# Fitting a nanobody to a charged patch on a DJ-1/PfpI family protein

How do you grip a surface made of charged side chains and very small nonpolar ones? That was the problem at this site on a DJ-1/PfpI family protein from Actinomycetes. An alanine-rich helix lay among acidic residues, beside a loop carrying lysine and arginine. Alanine offers little area to bury, while charged groups are costly to take out of water without a partner.

Target sequence: MNLRRRQAMEGDWEHAEVFDVDVPVADANADDYDMLVLPGGTLNADSLRLDADASKLVEAFFAADKPVAAICHAPWILAQTGLAKGRKLTSYESIKVDMQNAGAAWEDSELVVDGNLITSRNPGDLEVFNAALIEALSK

Starting nanobody (VHH): EVQLVESGGGLVQPGGSLRLSCVGSGRLSDYYFMGWYRQAPGQEPEFLARIINTGFIYYADSVKGRFTISRDLAKSTVYLQMDYLKPEDTAVYYCNARLLGSREDAWGQGTQVTVSS

In silico complex, binder last:
């Protein structure tokens, strides 16, 4: 799970989905960050959706109406928490039915932006995904 | 489409308490969130508290510990319990909400809270 600050977003983002953060998820406070980025990876996403601290942090970003970006399997935690209900989003195709059953309007698009929620399907979408992250932080 | 009606405002002495209510049209299960803002004359609206569809609650630092948001799903109502009120809490308090699938917020007409001796 990756946290982004305005000052930290001037760098290269192609490694965002695999980097460890300096702050443990249990200690992270949404008030200290401008954006939450949920990296892909099937095993990573499957672990995160069962982590109560990760779930609380994601919910905090949604409640604060702060940007949350999720790519590939990362949207799985939104189905787990109930945050996917009524939202437009995309994801890796293998979890499409899970997202739809959780109440999302799933789209086959390289980028879906629904208010604070930014989603993409797979690594082929990274260019558009990263551009959307930079745009969200410049606001 | 969404109608929000606030009530419970009034005049209260410093240190007192008030409970605001906001009744929403339809079912609260159709709402992404409901929450509260306030606005004093000549100031920008200030976010106070929000409860999202999962039940998660978020408070502004300025009211944490003194204000409590809650909801009654059966009555389609969201409450703001305000304790230890101060003169600087004097403002018009607005209920605000967003439906699932909507891009726009709905707002109530507001209820006046005045904290004065």
């Amino acid at each position: 799970m990756n946290l982004r600050r305005r000052q930290a977003m001037e760098g290269d983002w192609e490694h965002a989905e695999v980097f460890d953060v300096d702050v443990p998820v249990a200690d992270a406070n949404a008030d200290d960050y401008d954006m939450l980025v949920l990296p892909g990876g099937t095993l990573n996403a499957d672990s995160l959706r069962l982590d109560a601290d990760a779930s609380k942090l994601v919910e905090a970003f949604f409640a604060a109406d702060k940007p949350v970006a999720a790519i590939c399997h990362a949207p799985w935690i939104l189905a787990q928490t109930g945050l996917a209900k009524g939202r437009k989003l995309t994801s890796y195709e293998s979890i499409k039915v899970d997202m739809q059953n959780a109440g999302a309007a799933w789209e086959d698009s390289e980028l879906v932006v629904d208010g604070n929620l930014i989603t993409s399907r797979n690594p082929g979408d990274l260019e558009v995904f990263n551009a959307a992250l930079i745009e969200a932080l410049s606001k | 489409e969404v109608q929000l009606v606030e009530s419970g405002g009034g005049l209260v002495q410093p240190g007192g308490s008030l409970r605001l209510s906001c009744v929403g049209s339809g079912r609260l299960s159709d709402y992404y969130f409901m929450g509260w803002y306030r606005q004093a004359p000549g100031q920008e609206p200030e976010f106070l508290a929000r409860i999202i569809n999962t039940g998660f609650i978020y408070y502004a630092d300025s009211v944490k510990g003194r204000f409590t948001i809650s909801r009654d799903l059966a009555k389609s109502t969201v409450y703001l319990q305000m304790d230890y009120l101060k003169p600087e809490d004097t403002a018009v308090y607005y209920c605000n909400a967003r439906l699932l699938g909507s891009r726009e917020d709905a707002w109530g007409q507001g209820t006046q809270v005045t904290v004065s001796s």

All structures and outcomes here were computed, not measured, so the predicted effects on binding may be mistaken. Numbering is sequential along each chain and follows no antibody scheme.

The starting binder laid CDR2 over the helix, while CDR1 and CDR3 reached the loop around target Lys85, Gly86 and Arg87. Each candidate was built on, and compared with, the best design so far, called the reference.

## 1. F56Y and Y58E

With F56Y and Y58E, the candidate was a far poorer predicted binder than the starting design. It yielded no reliable pose, so its contacts were unknown. Binder Tyr58 had hydrogen-bonded to target Asp31, and a glutamate there would bring two negative charges together. Repulsion was a plausible cause, though this pair alone could not separate the substitutions.

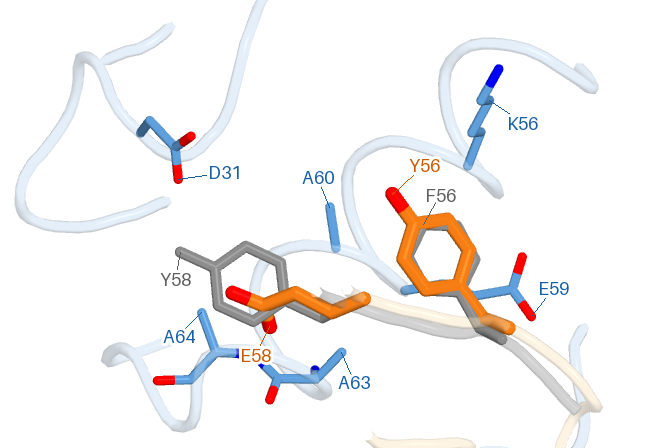
F56Y and Y58E near target Asp31, Glu59 and Ala63, with old side chains in gray, new ones in orange and target residues in blue. In every panel, a dashed line is a polar contact in that particular model; a bond that most other predictions lack is treated as absent in the text.

## 2. F56Y

F56Y alone ranked about level with the reference and was not kept. Binder Phe56, in CDR2, had rested on target Lys56, Glu59, Ala60 and Ala63, and tyrosine covered all but Lys56. The added hydroxyl seemed harmless, which pointed to Y58E as the problem in candidate 1.

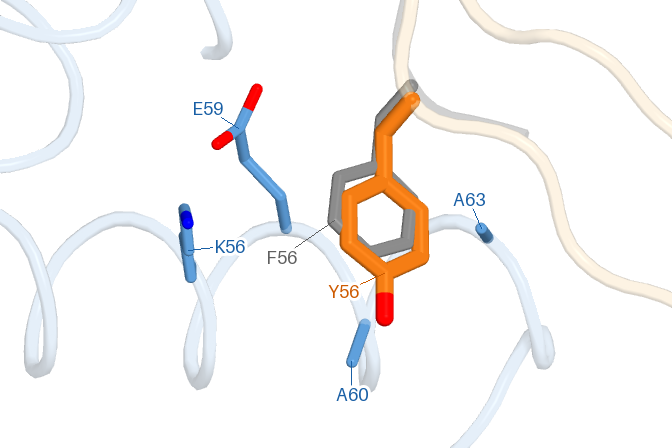
F56Y beside target Lys56, Glu59, Ala60 and Ala63.

## 3. F56N

The F56N candidate was predicted to bind far worse, and no trustworthy pose emerged. A small polar amide probably could not replace the broad ring that had covered target Ala60 and Ala63.

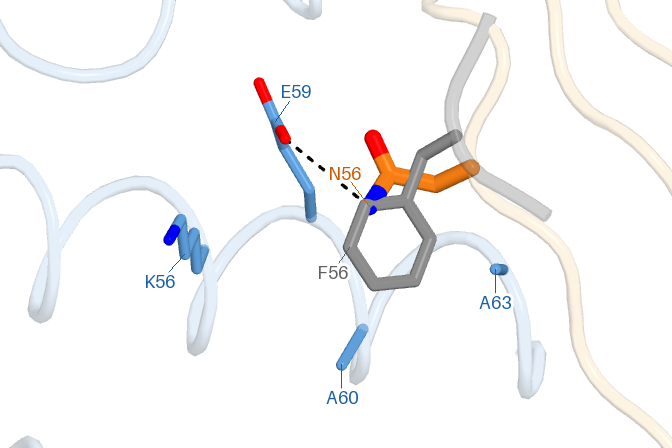
F56N with target Lys56, Glu59, Ala60 and Ala63.

## 4. Y58D and G101S

Together, Y58D and G101S underperformed badly in silico. Again the complex could not be modelled with confidence. Aspartate at binder position 58 risked repelling target Asp31, as glutamate had. Serine might also have disturbed CDR3, where binder Gly101 had formed a backbone-to-backbone hydrogen bond with target Gly86.

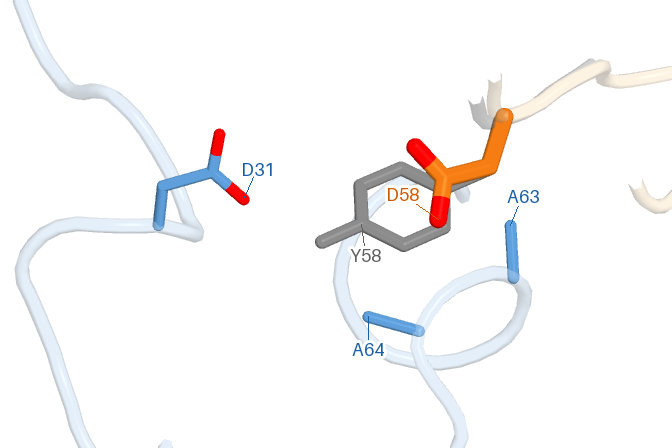
Y58D near target Asp31, Ala63 and Ala64.

## 5. Y32Q and F56Y

Combining Y32Q with F56Y gave a better predicted binder, which became the reference. In CDR1, Tyr32 had hydrogen-bonded to target Arg87, whereas Gln32 simply lay against it. Binder Tyr56 sat as in candidate 2, and binder Ile52 gained contact with target Glu59. Since F56Y alone had been neutral, Y32Q was the likelier contributor, but the contacts did not clearly explain the gain.

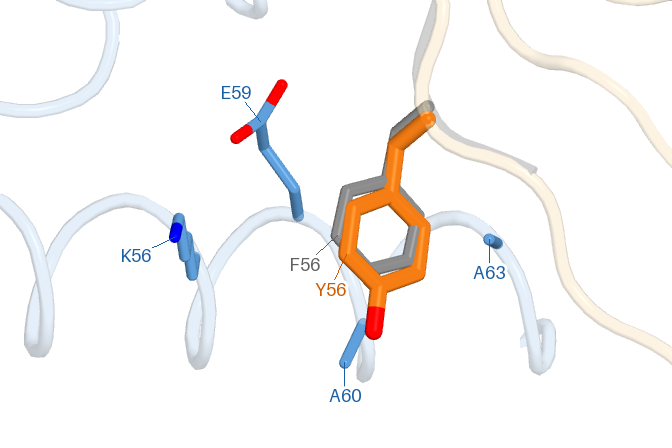
F56Y against target Lys56, Glu59, Ala60 and Ala63.

## 6. Y58R

Y58R ranked better and was carried forward. Arginine at this CDR2 position replaced tyrosine's hydrogen bond to target Asp31 with a salt bridge, while still lying across target Ala63 and Ala64. Its charged tip and long aliphatic stem appeared to suit an acid beside small nonpolar residues. Elsewhere, binder Lys64 lost its own salt bridge to Asp31, and binder Arg98 gained one with target Asp65.

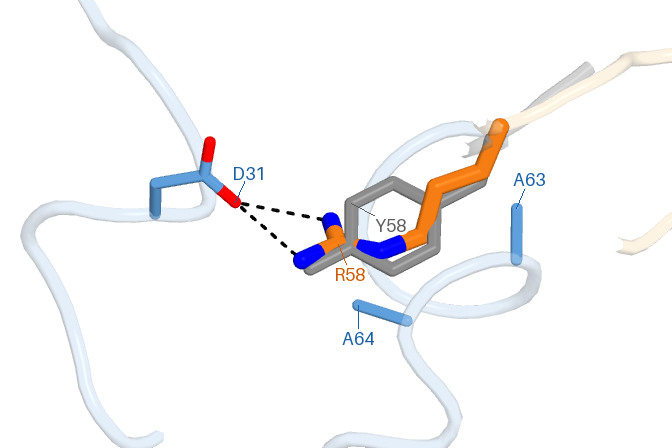
Y58R with target Asp31, Ala63 and Ala64.

## 7. Q32I and R103G

Q32I plus R103G left predicted binding essentially unchanged, so neither was retained. In the reference, binder Gln32 only grazed target Arg87 and Asn116, and isoleucine settled against Arg87. Binder Arg103, in CDR3, had merely brushed target Val113, and glycine made no lasting contact. Both positions looked peripheral, unless their effects cancelled.

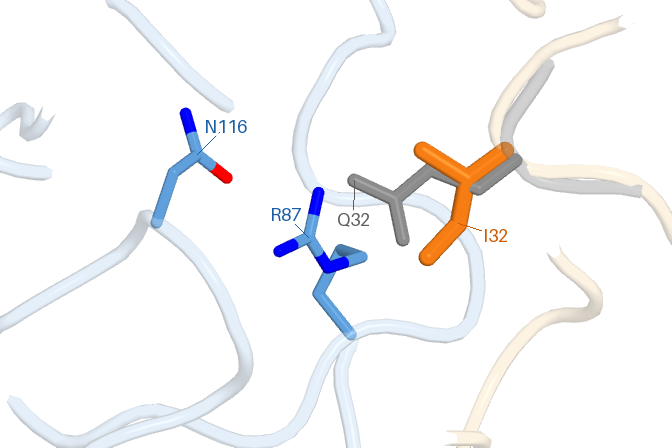
Q32I beside target Arg87 and Asn116.

## 8. R58Q and L100Y

The pairing of R58Q and L100Y ranked far worse. Binder Gln58 lost the salt bridge to target Asp31 and only skimmed that region, and the pose shifted. In CDR3, Leu100 had touched target Gly86, but Tyr100 lay by target Gly82 and Leu83 and hydrogen-bonded to target Glu59.

Binder Gln32 also bonded to Glu59, while binder Thr54 lost its bond to it and binder Ile52 left target Phe62. The new hydrogen bonds apparently did not repay the disrupted CDR2 contacts, though neither substitution could be blamed alone.

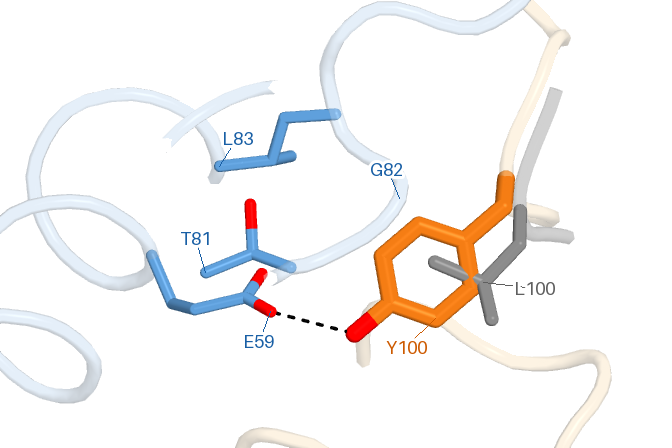
L100Y near target Glu59, Thr81, Gly82 and Leu83, with the old binder laid onto the new pose.

## 9. Y56I

Y56I made a poorer predicted binder. Binder Tyr56 had spanned target Glu59, Ala60 and Ala63, but isoleucine reached only Glu59. Binder Arg50 also stopped packing against Ala63, and binder Thr54 lost its hydrogen bond to Glu59. Taken with F56N, this suggested that the position needed a flat ring, and that hydrophobicity alone was insufficient.

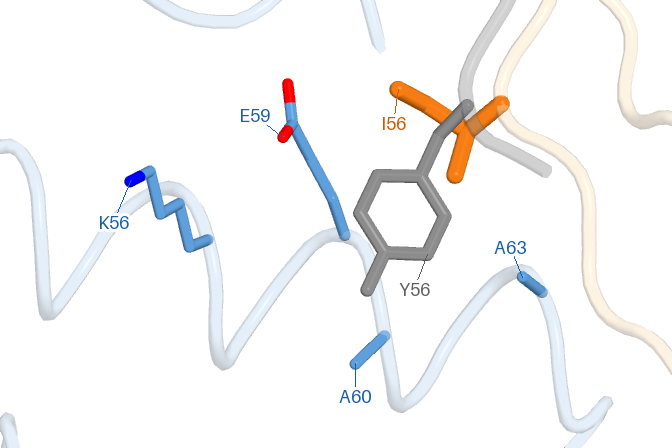
Y56I against target Lys56, Glu59, Ala60 and Ala63.

## 10. F33I and R58H

A candidate carrying F33I and R58H underperformed in silico. Binder His58 still covered target Ala63 and Ala64 but made no salt bridge to target Asp31, as expected for a shorter, mostly neutral side chain. In CDR1, Phe33 had lightly touched target Asp65, and isoleucine had no persistent contact. Binder Arg98 lost its salt bridge to Asp65, although binder Gly101 regained its backbone bond to target Gly86. The lost charge pairs probably outweighed that bond.

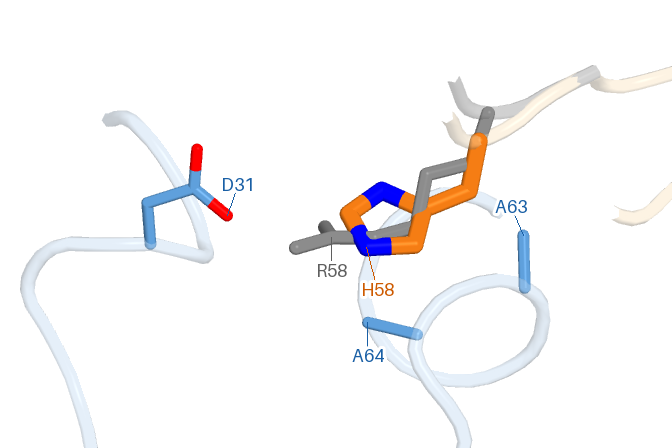
R58H near target Asp31, Ala63 and Ala64.

## 11. L100Y and R103T

L100Y with R103T was predicted to bind better, and both entered the reference. Where binder Leu100 had touched only target Gly86, tyrosine extended across Lys85, Gly86 and Arg87. Binder Gln32 also settled onto Arg87, while binder Thr103 gave up arginine's faint contact with target Val113.

A ring can lie well over exposed glycine backbone and the stems of basic side chains, though removing a positive charge near this loop may have helped too. Candidate 8 had placed the same tyrosine elsewhere, so its value seemed to depend on the accompanying substitution.

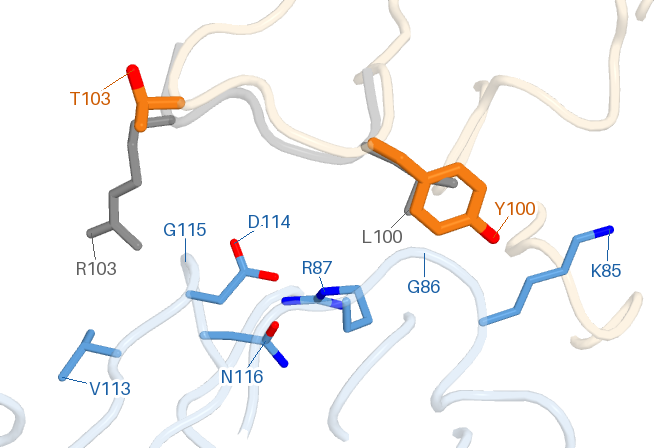
L100Y and R103T with target Lys85, Gly86, Arg87, Val113 and Asn116.

## 12. T54H

With T54H, the design ranked far worse. Binder Thr54, in CDR2, had hydrogen-bonded to target Glu59 while nestling against target Gly82 and Leu83. Histidine kept the bond but lost that packing, and neighboring binder Asn53 lost its hydrogen bond to the Gly82 backbone. The ring was probably too bulky for this corner.

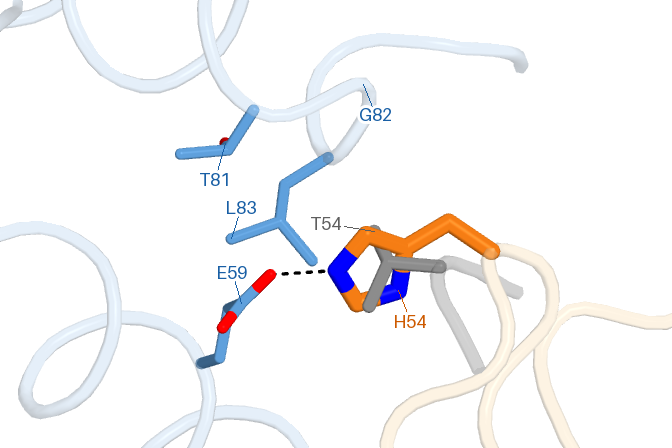
T54H among target Glu59, Thr81, Gly82 and Leu83.

## 13. N53L and Y100R

N53L and Y100R together were predicted to bind worse. Binder Leu53 touched target Lys85 but could not make asparagine's hydrogen bond to the backbone of target Gly82, and binder Thr54 also left Gly82. Binder Arg100 lost tyrosine's contact with target Arg87 and put a positive charge near Lys85. Either substitution could have been costly. A like-charge approach between binder Asp61 and target Asp31 disappeared, evidently without compensating.

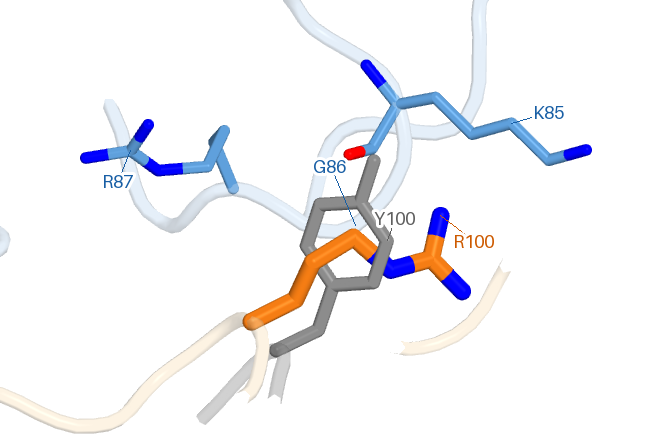
Y100R beside target Lys85, Gly86 and Arg87.

## 14. R58Y and Y100L

R58Y and Y100L, both returns to starting residues, produced a much poorer predicted binder. Binder Tyr58 offered target Asp31 a hydrogen bond in place of the salt bridge, and binder Leu100 reached only target Lys85. The salt bridge from binder Arg98 to target Asp65 vanished, as did binder Thr54's contact with target Gly82. Thr103 remained, so it could not sustain the earlier gains without Arg58 and Tyr100.

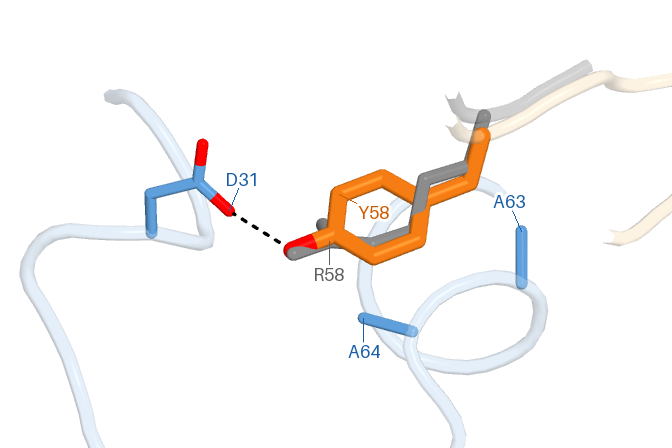
R58Y with target Asp31, Ala63 and Ala64.

## 15. I52A and Y56R

The I52A and Y56R candidate fell far below the reference in silico, with no dependable pose. In CDR2, Ile52 had packed against target Glu59, Phe62 and Ala63, and Tyr56 had covered the adjoining helix surface. Changing both probably stripped away much of the nonpolar core, whatever attraction arginine might have had for Glu59.

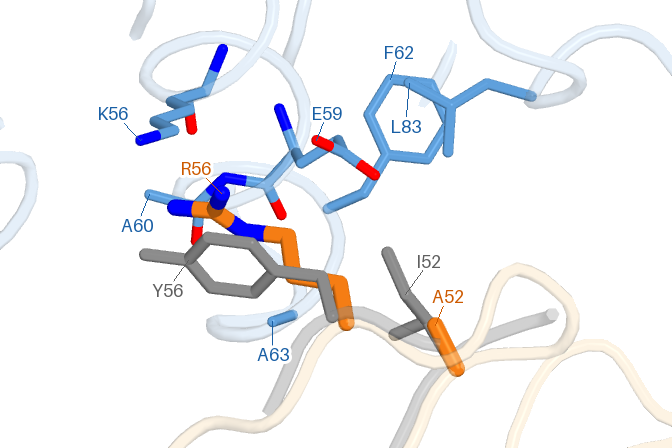
Y56R and I52A near target Glu59, Ala60, Phe62 and Ala63, with the variant laid onto the earlier design's pose.

## 16. Y100K

On its own, Y100K was predicted to bind far worse. Binder Lys100 retained contact with target Gly86 but not with Lys85 or Arg87. This single substitution supported the importance of Tyr100: a flexible, positive side chain seemed a poor match for an already basic loop.

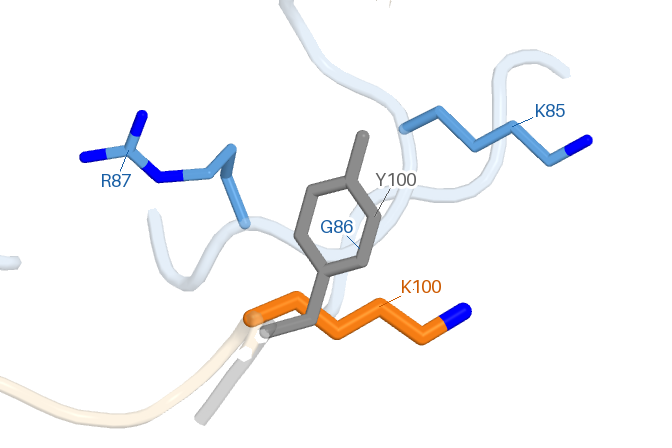
Y100K against target Lys85, Gly86 and Arg87.

## 17. I52V and R98V

I52V combined with R98V ranked much worse. Binder Val52, one carbon smaller than isoleucine, kept target Ala63 but no longer reached Glu59 or Phe62. In CDR3, Val98 made no stable contact where arginine had paired with target Asp65. Both packing and a salt bridge were lost, and their shares of the damage could not be separated.

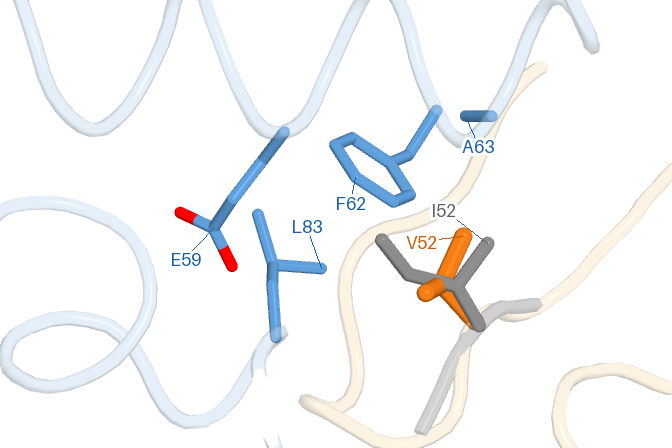
I52V near target Glu59, Phe62, Ala63 and Leu83.

## The best design and what this target wants

Candidate 11 was the best overall, carrying Y32Q, F56Y, Y58R, L100Y and R103T. It ranked far better than the start, and its interface was predicted with confidence.

Final sequence: EVQLVESGGGLVQPGGSLRLSCVGSGRLSDYQFMGWYRQAPGQEPEFLARIINTGYIRYADSVKGRFTISRDLAKSTVYLQMDYLKPEDTAVYYCNARLYGSTEDAWGQGTQVTVSS

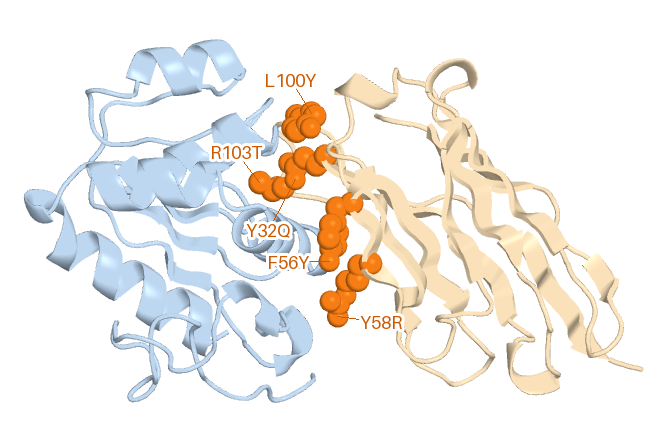
The final complex, with the target in pale blue, the binder in pale orange and side chains that differ from the start as orange spheres.

At the helix, the predictions favored an aromatic ring, phenylalanine or tyrosine, at binder position 56 over target Ala60 and Ala63. Beside it, binder Ile52 reached target Phe62, and binder Arg50 bonded to the Ala63 backbone. The corner at target Gly82 suited compact polar residues, with binder Asn53 bonding to its backbone and binder Thr54 to nearby target Glu59. The evidence for Ile52 and Asn53 came only from paired substitutions, and Arg50 was never varied.

Around that core, the predictions favored arginine at binder position 58 for target Asp31, and tyrosine at binder position 100 across the target's Lys85 to Arg87 loop. Binder Arg98 paired with target Asp65, though it was never changed alone. Binder positions 32 and 103 appeared more tolerant.

On this computed evidence, the things to avoid on the binder were an acid at 58, a positive charge at 100, loss of the ring at 56, a bulky residue at 54 and, less certainly, a smaller one at 52.